Designing a nanobody against a Tachysurus vachellii chemokine-like protein

The target was a chemokine interleukin-8-like domain-containing protein from Tachysurus vachellii, possibly just one domain of it.

Target sequence: MTEGLFIQQPRCKCTKTIPMKFPDHLIVKMEKFQPGPHCKNTEIIATVKLIKLFTRCLNPDDVQVQNALKRRNLV

The site combined loop residues (K16, I18, P19, K21, F22, P23, L50, I51, K52), strand residues (V48, F54, R56) and helical H25 and L26, making a largely hydrophobic surface dotted with positive charges. The binder was a 112-residue nanobody, numbered sequentially rather than by an antibody scheme.

Starting design: EVQLVESGGGLVQAGGSLRLSCVASGIILEDSATAWYRQPPGNERDWVATIALSTPTYADSVKGRFTVSRDNAKNTLYLQMNSLEPEDTATYYCWDLRFDIWGQGTLVTVSS

All structures and binding outcomes here were computed, not measured in the lab. Each candidate was made from the best design so far, the working design, and compared with it. Mutations always refer to the binder.

1. D100E lengthened a CDR3 aspartate that formed a salt bridge with target K16 and touched I18. The mutation was predicted to preserve binding. Glutamate kept both contacts and added a salt bridge to target R56, while binder L97 gained target I18 and binder W95 lost target P19. Exposed salt bridges often pay little because both charges must shed water, which may explain the tie. D100 stayed.

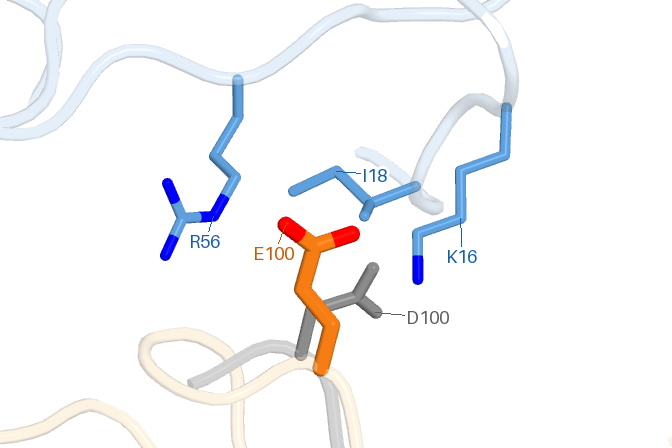
D100E beside target K16, I18 and R56, with the old side chain in gray, the new one in orange and target residues in blue. These views use one predicted model apiece and draw its polar contacts as dashes; the text goes by what most predictions agree on, which may be fewer bonds.

2. L97E put an acid in place of a CDR3 leucine that lay against target F22 and F54 and made a backbone hydrogen bond to R56. This variant was predicted to be a much weaker binder and was dropped. It had no reliable pose, but forcing a charge between aromatic rings was the likely problem.

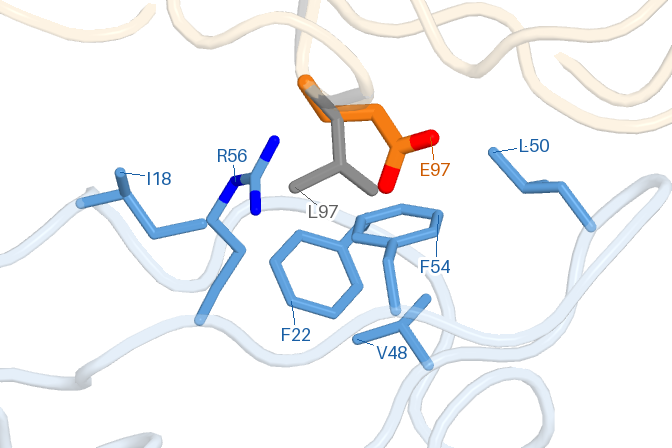
L97E overlaid on the earlier design's pose, with target I18, F22, V48, L50, F54 and R56.

3. A52V, L53W, L97I and D100N came together. In CDR2, A52 had touched target P23 and L53 had touched L50, while L97 met the target's phenylalanines and D100 paired with K16. Interaction was predicted to be disfavored, and the set was discarded. The complex could not be placed with confidence. Added bulk, altered branching or the missing charge could each have contributed.

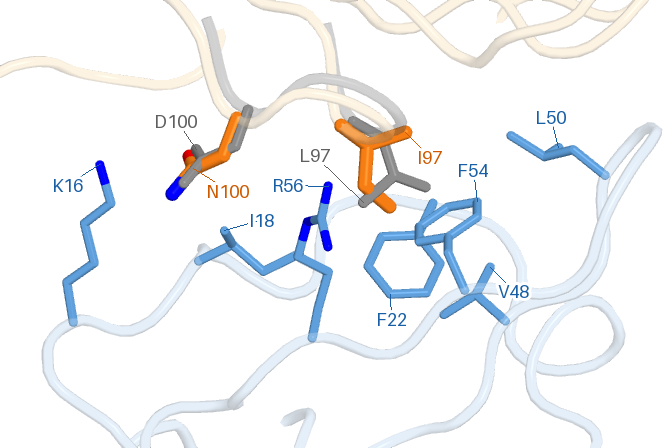
L97I and D100N near target K16, I18, F22, V48, L50, F54 and R56.

4. The next candidate combined S32L, A52F, L53I and D100N. S32 in CDR1 had only grazed target L50, and the others contacted P23, L50 and K16, respectively. Predicted affinity decreased, so the working design stood. Again the binding geometry was uncertain. Like the previous candidate, this one enlarged position 52, changed L53 and neutralized D100, leaving those effects impossible to separate.

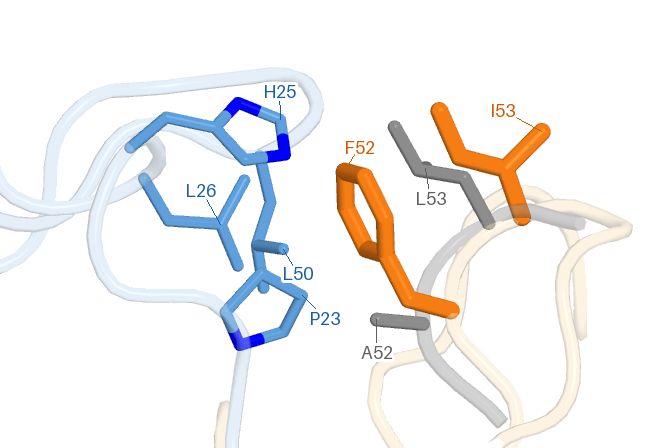
A52F and L53I near target P23, H25, L26 and L50.

5. L97D placed a shorter acid at the leucine that faced target F22 and F54. The computed outcome was a steep decline in binding, and leucine stayed. No dependable pose emerged. With both acids faring so badly, this spot probably needed a nonpolar side chain, despite the target's nearby R56.

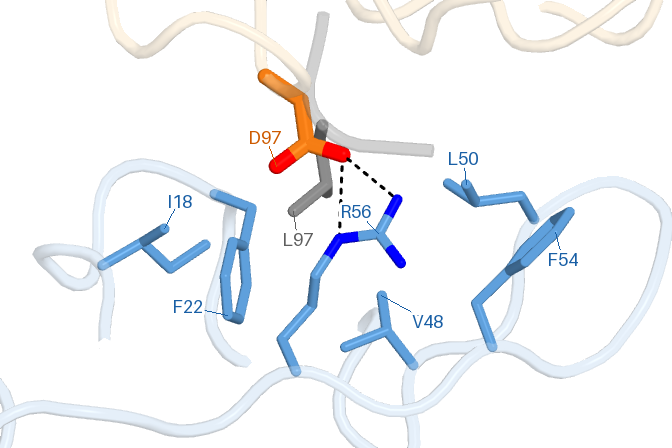
L97D among target I18, F22, V48, L50, F54 and R56.

6. T57I changed a CDR2 threonine that had no consistent contact with the target. The modelled complex bound more tightly, and this became the working design. Isoleucine reached target F22 and P23, and binder T50 also came against F22. Replacing a hydroxyl with a larger hydrocarbon group, while keeping the beta branch, probably covered more of this greasy loop.

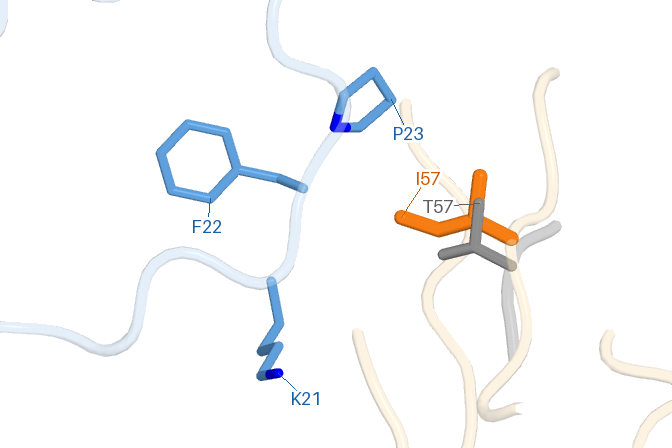
T57I beside target K21, F22 and P23.

7. R98L replaced a CDR3 arginine that rested on target F54 and hydrogen-bonded to R56 through its backbone, with its charge close to K52. The mutation was predicted to tighten binding and was carried forward. Leucine kept the F54 contact and the backbone bond and nestled against target L50 and K52. Binder A33 and L97 also gained L50, though T50 lost F22. The benefit probably came from relieving charge repulsion and adding hydrophobic contact, to which even a lysine's hydrocarbon stem can contribute.

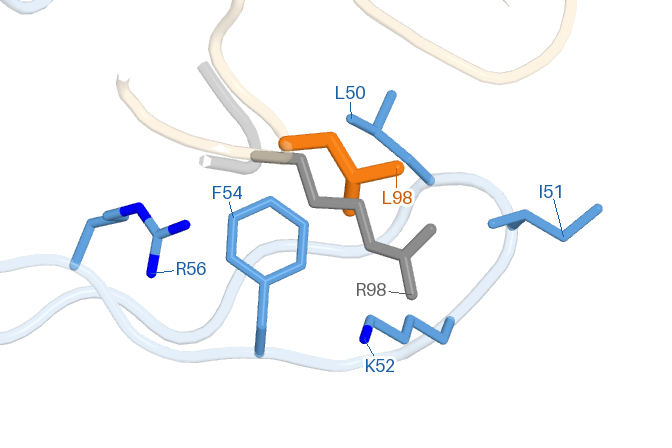
R98L with target L50, I51, K52, F54 and R56.

8. A52N, I57M, W95E and D100Q altered residues that touched target P23 (A52), F22 (I57), I18 (W95), and K16 and I18 (D100). This variant was expected to be a far weaker binder and was set aside. Its pose was unresolved. Trading the CDR3 tryptophan for an acid beside a hydrophobic residue looked costly, but so did losing the salt bridge, and no mutation was isolated.

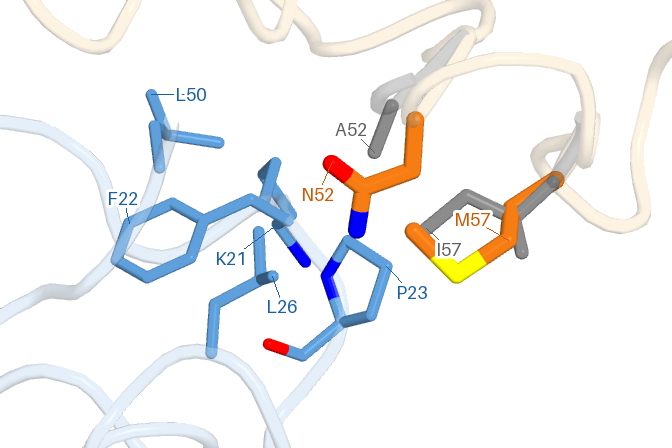
A52N and I57M superimposed on the earlier design's pose, with target K21, F22, P23, L26 and L50.

9. T50W enlarged a CDR2 threonine that hydrogen-bonded to the backbone of target K21. Interaction was predicted to be strongly disfavored, so T50 remained. No convincing arrangement of the complex was found. Tryptophan lacks the hydroxyl that presumably made the bond, and its bulk may also have crowded the loop.

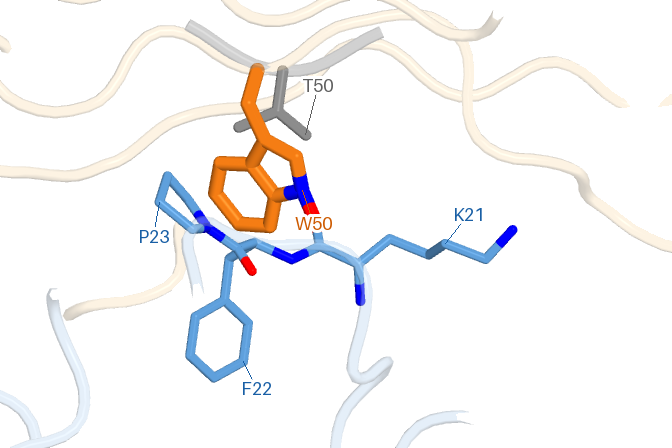
T50W beside target K21, F22 and P23.

10. T55E added a charge at a CDR2 position without a steady target contact. Predicted affinity was maintained, and the mutation was not adopted. Glutamate touched target P23 and H25 and hydrogen-bonded to H25, while binder D31 gained a backbone-to-backbone bond with target I51. These new contacts brought no clear benefit, perhaps because they replaced equally good interactions with water.

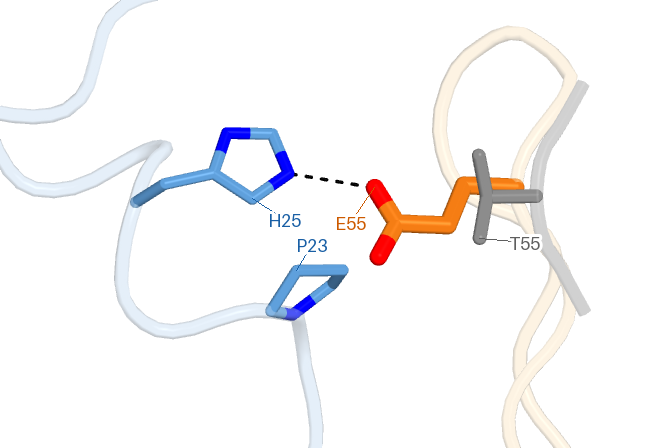
T55E next to target P23 and H25.

11. S54G removed the side chain of a CDR2 serine that had no lasting contact with the target. The computed outcome was essentially no change, leaving the working design as it was. Glycine stayed clear of the target too, although binder T50 regained target F22. The serine side chain seemed dispensable.

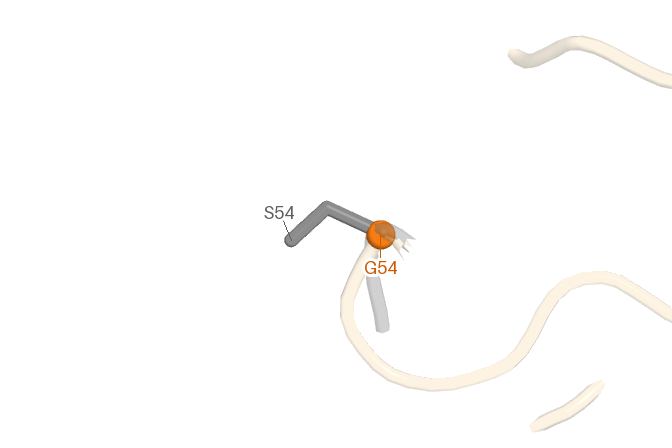
S54G, with no target residue close enough to be drawn.

12. S54T, L97F, L98E and F99R were combined. S54 had been off the interface, L97 touched target F22, L50 and F54, L98 touched L50, K52 and F54, and F99 only brushed R56. The complex was predicted to bind far less tightly, and none was kept. Binder F97 spread across target I18, F22, V48, L50, F54 and R56, and E98 formed a salt bridge with K52 but lost L50. Binder T54 and R99 made no steady contact, and W95 lost target I18. An oversized ring, lost hydrophobic contact or another positive charge near a basic surface might have been responsible.

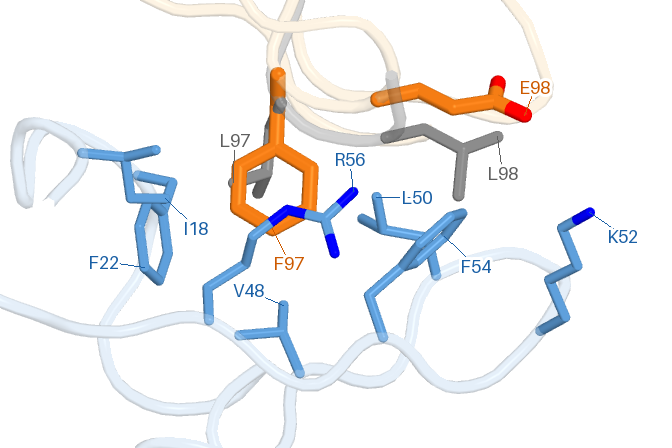
L97F and L98E with target I18, F22, V48, L50, K52, F54 and R56.

13. This candidate carried D31E, S54G, P56I and F99Y. D31 in CDR1 had touched target I51, F99 skimmed R56, and S54 and P56 made no regular contact. Together the mutations were predicted to tighten binding, and all four entered the working design. The new residues made the same contacts as the old. Elsewhere, binder T50 gained target F22 and T55 gained P23, while L97 lost L50. These shifts did not clearly explain the gain, and S54G alone had been neutral, so no single mutation could take the credit.

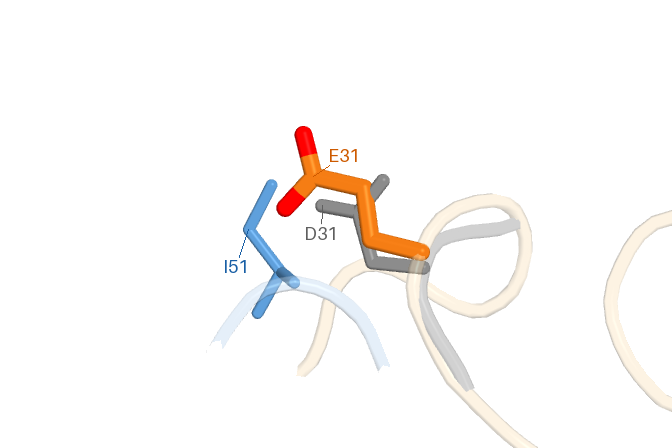
D31E beside target I51.

14. T50I replaced the threonine that bonded to the backbone of target K21 and now also touched F22. The variant was predicted to be a much weaker binder and was rejected. It yielded no trustworthy pose. Isoleucine is beta-branched like threonine and far smaller than tryptophan, so the lost hydroxyl was a plausible common cause, though both replacements also added bulk.

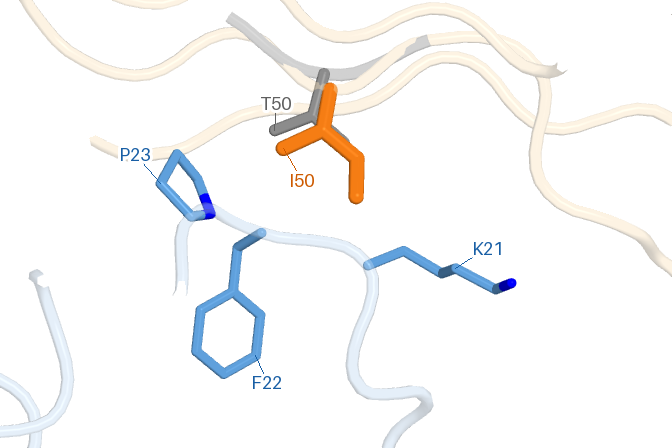
T50I laid over the earlier design's pose, with target K21, F22 and P23.

15. E31Q, S32T, A52P and L98I came as a set. E31 had touched target I51, S32 grazed L50, A52 met P23, and L98 lay against L50, K52 and F54. Interaction was expected to be heavily disfavored, and the working design was unchanged. The first three positions kept their contacts, but I98 no longer reached target K52. Binder T55 lost target P23, and L97 lost its backbone bond to R56. Beta branching at 98 or proline at 52 may have shifted the loops, though neither was tested alone.

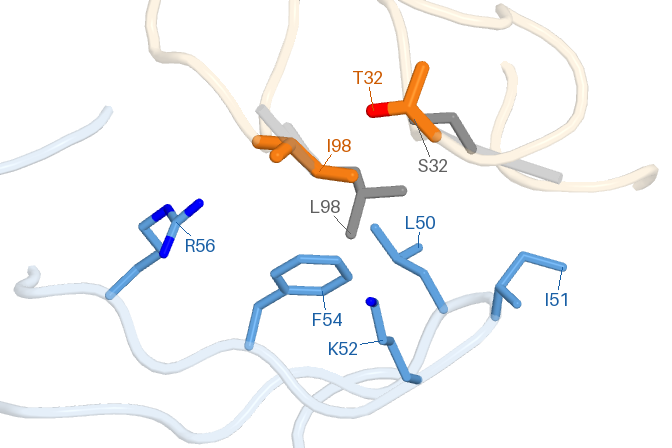
L98I and S32T near target L50, I51, K52, F54 and R56.

16. L97Y put an aromatic ring in place of the leucine that contacted target F22 and F54. Predicted affinity fell sharply, so leucine was retained. Tyrosine kept F22 and the backbone bond to R56, reached I18 and hydrogen-bonded to the backbone of K21, but it lost F54. Binder L98 lost target L50, while E31 gained a backbone bond with target I51. Along with the acids, this suggested that the position depended on both leucine's nonpolar character and its shape.

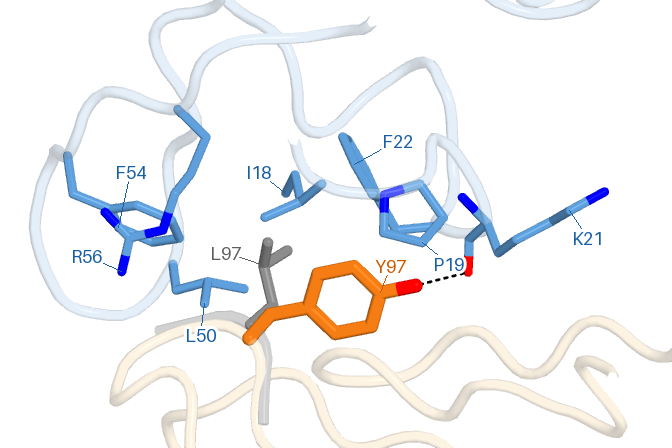
L97Y among target I18, P19, K21, F22, L50, F54 and R56.

The best design overall was candidate 13, carrying D31E, S54G, P56I, T57I, R98L and F99Y. It was predicted to bind far better than the starting design, with moderate confidence in the modelled interface.

Final design: EVQLVESGGGLVQAGGSLRLSCVASGIILEESATAWYRQPPGNERDWVATIALGTIIYADSVKGRFTVSRDNAKNTLYLQMNSLEPEDTATYYCWDLLYDIWGQGTLVTVSS

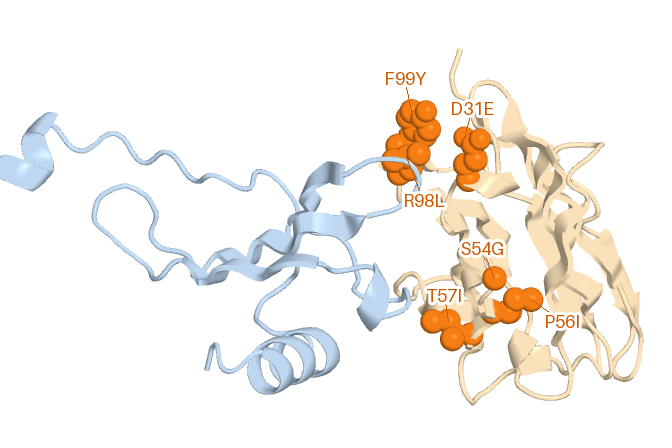
The whole final complex, with the target in pale blue, the binder in pale orange and side chains that differ from the start as orange spheres.

For this target, the predictions favored well-fitted aliphatic side chains on the hydrophobic patch: binder L97 against target F22 and F54, L98 against L50, K52 and F54, and I57 against F22. The favored polar anchors were binder T50 bonding to the backbone of target K21, the backbones of binder 97 and 98 bonding to target R56, and an acid at binder 100 pairing with target K16. Binder A52, L53 and W95, on target P23, L50 and I18, also looked worth keeping, though they were only changed in groups. Binder positions 54 and 55 tolerated the single mutations tried.

The predictions argued against acids or aromatic rings at binder 97, larger hydrophobic residues at binder 50, and a positive charge beside target K52. Extra salt bridges and hydrogen bonds did not reliably improve predicted binding, whereas hydrophobic side chains that fitted the surface did.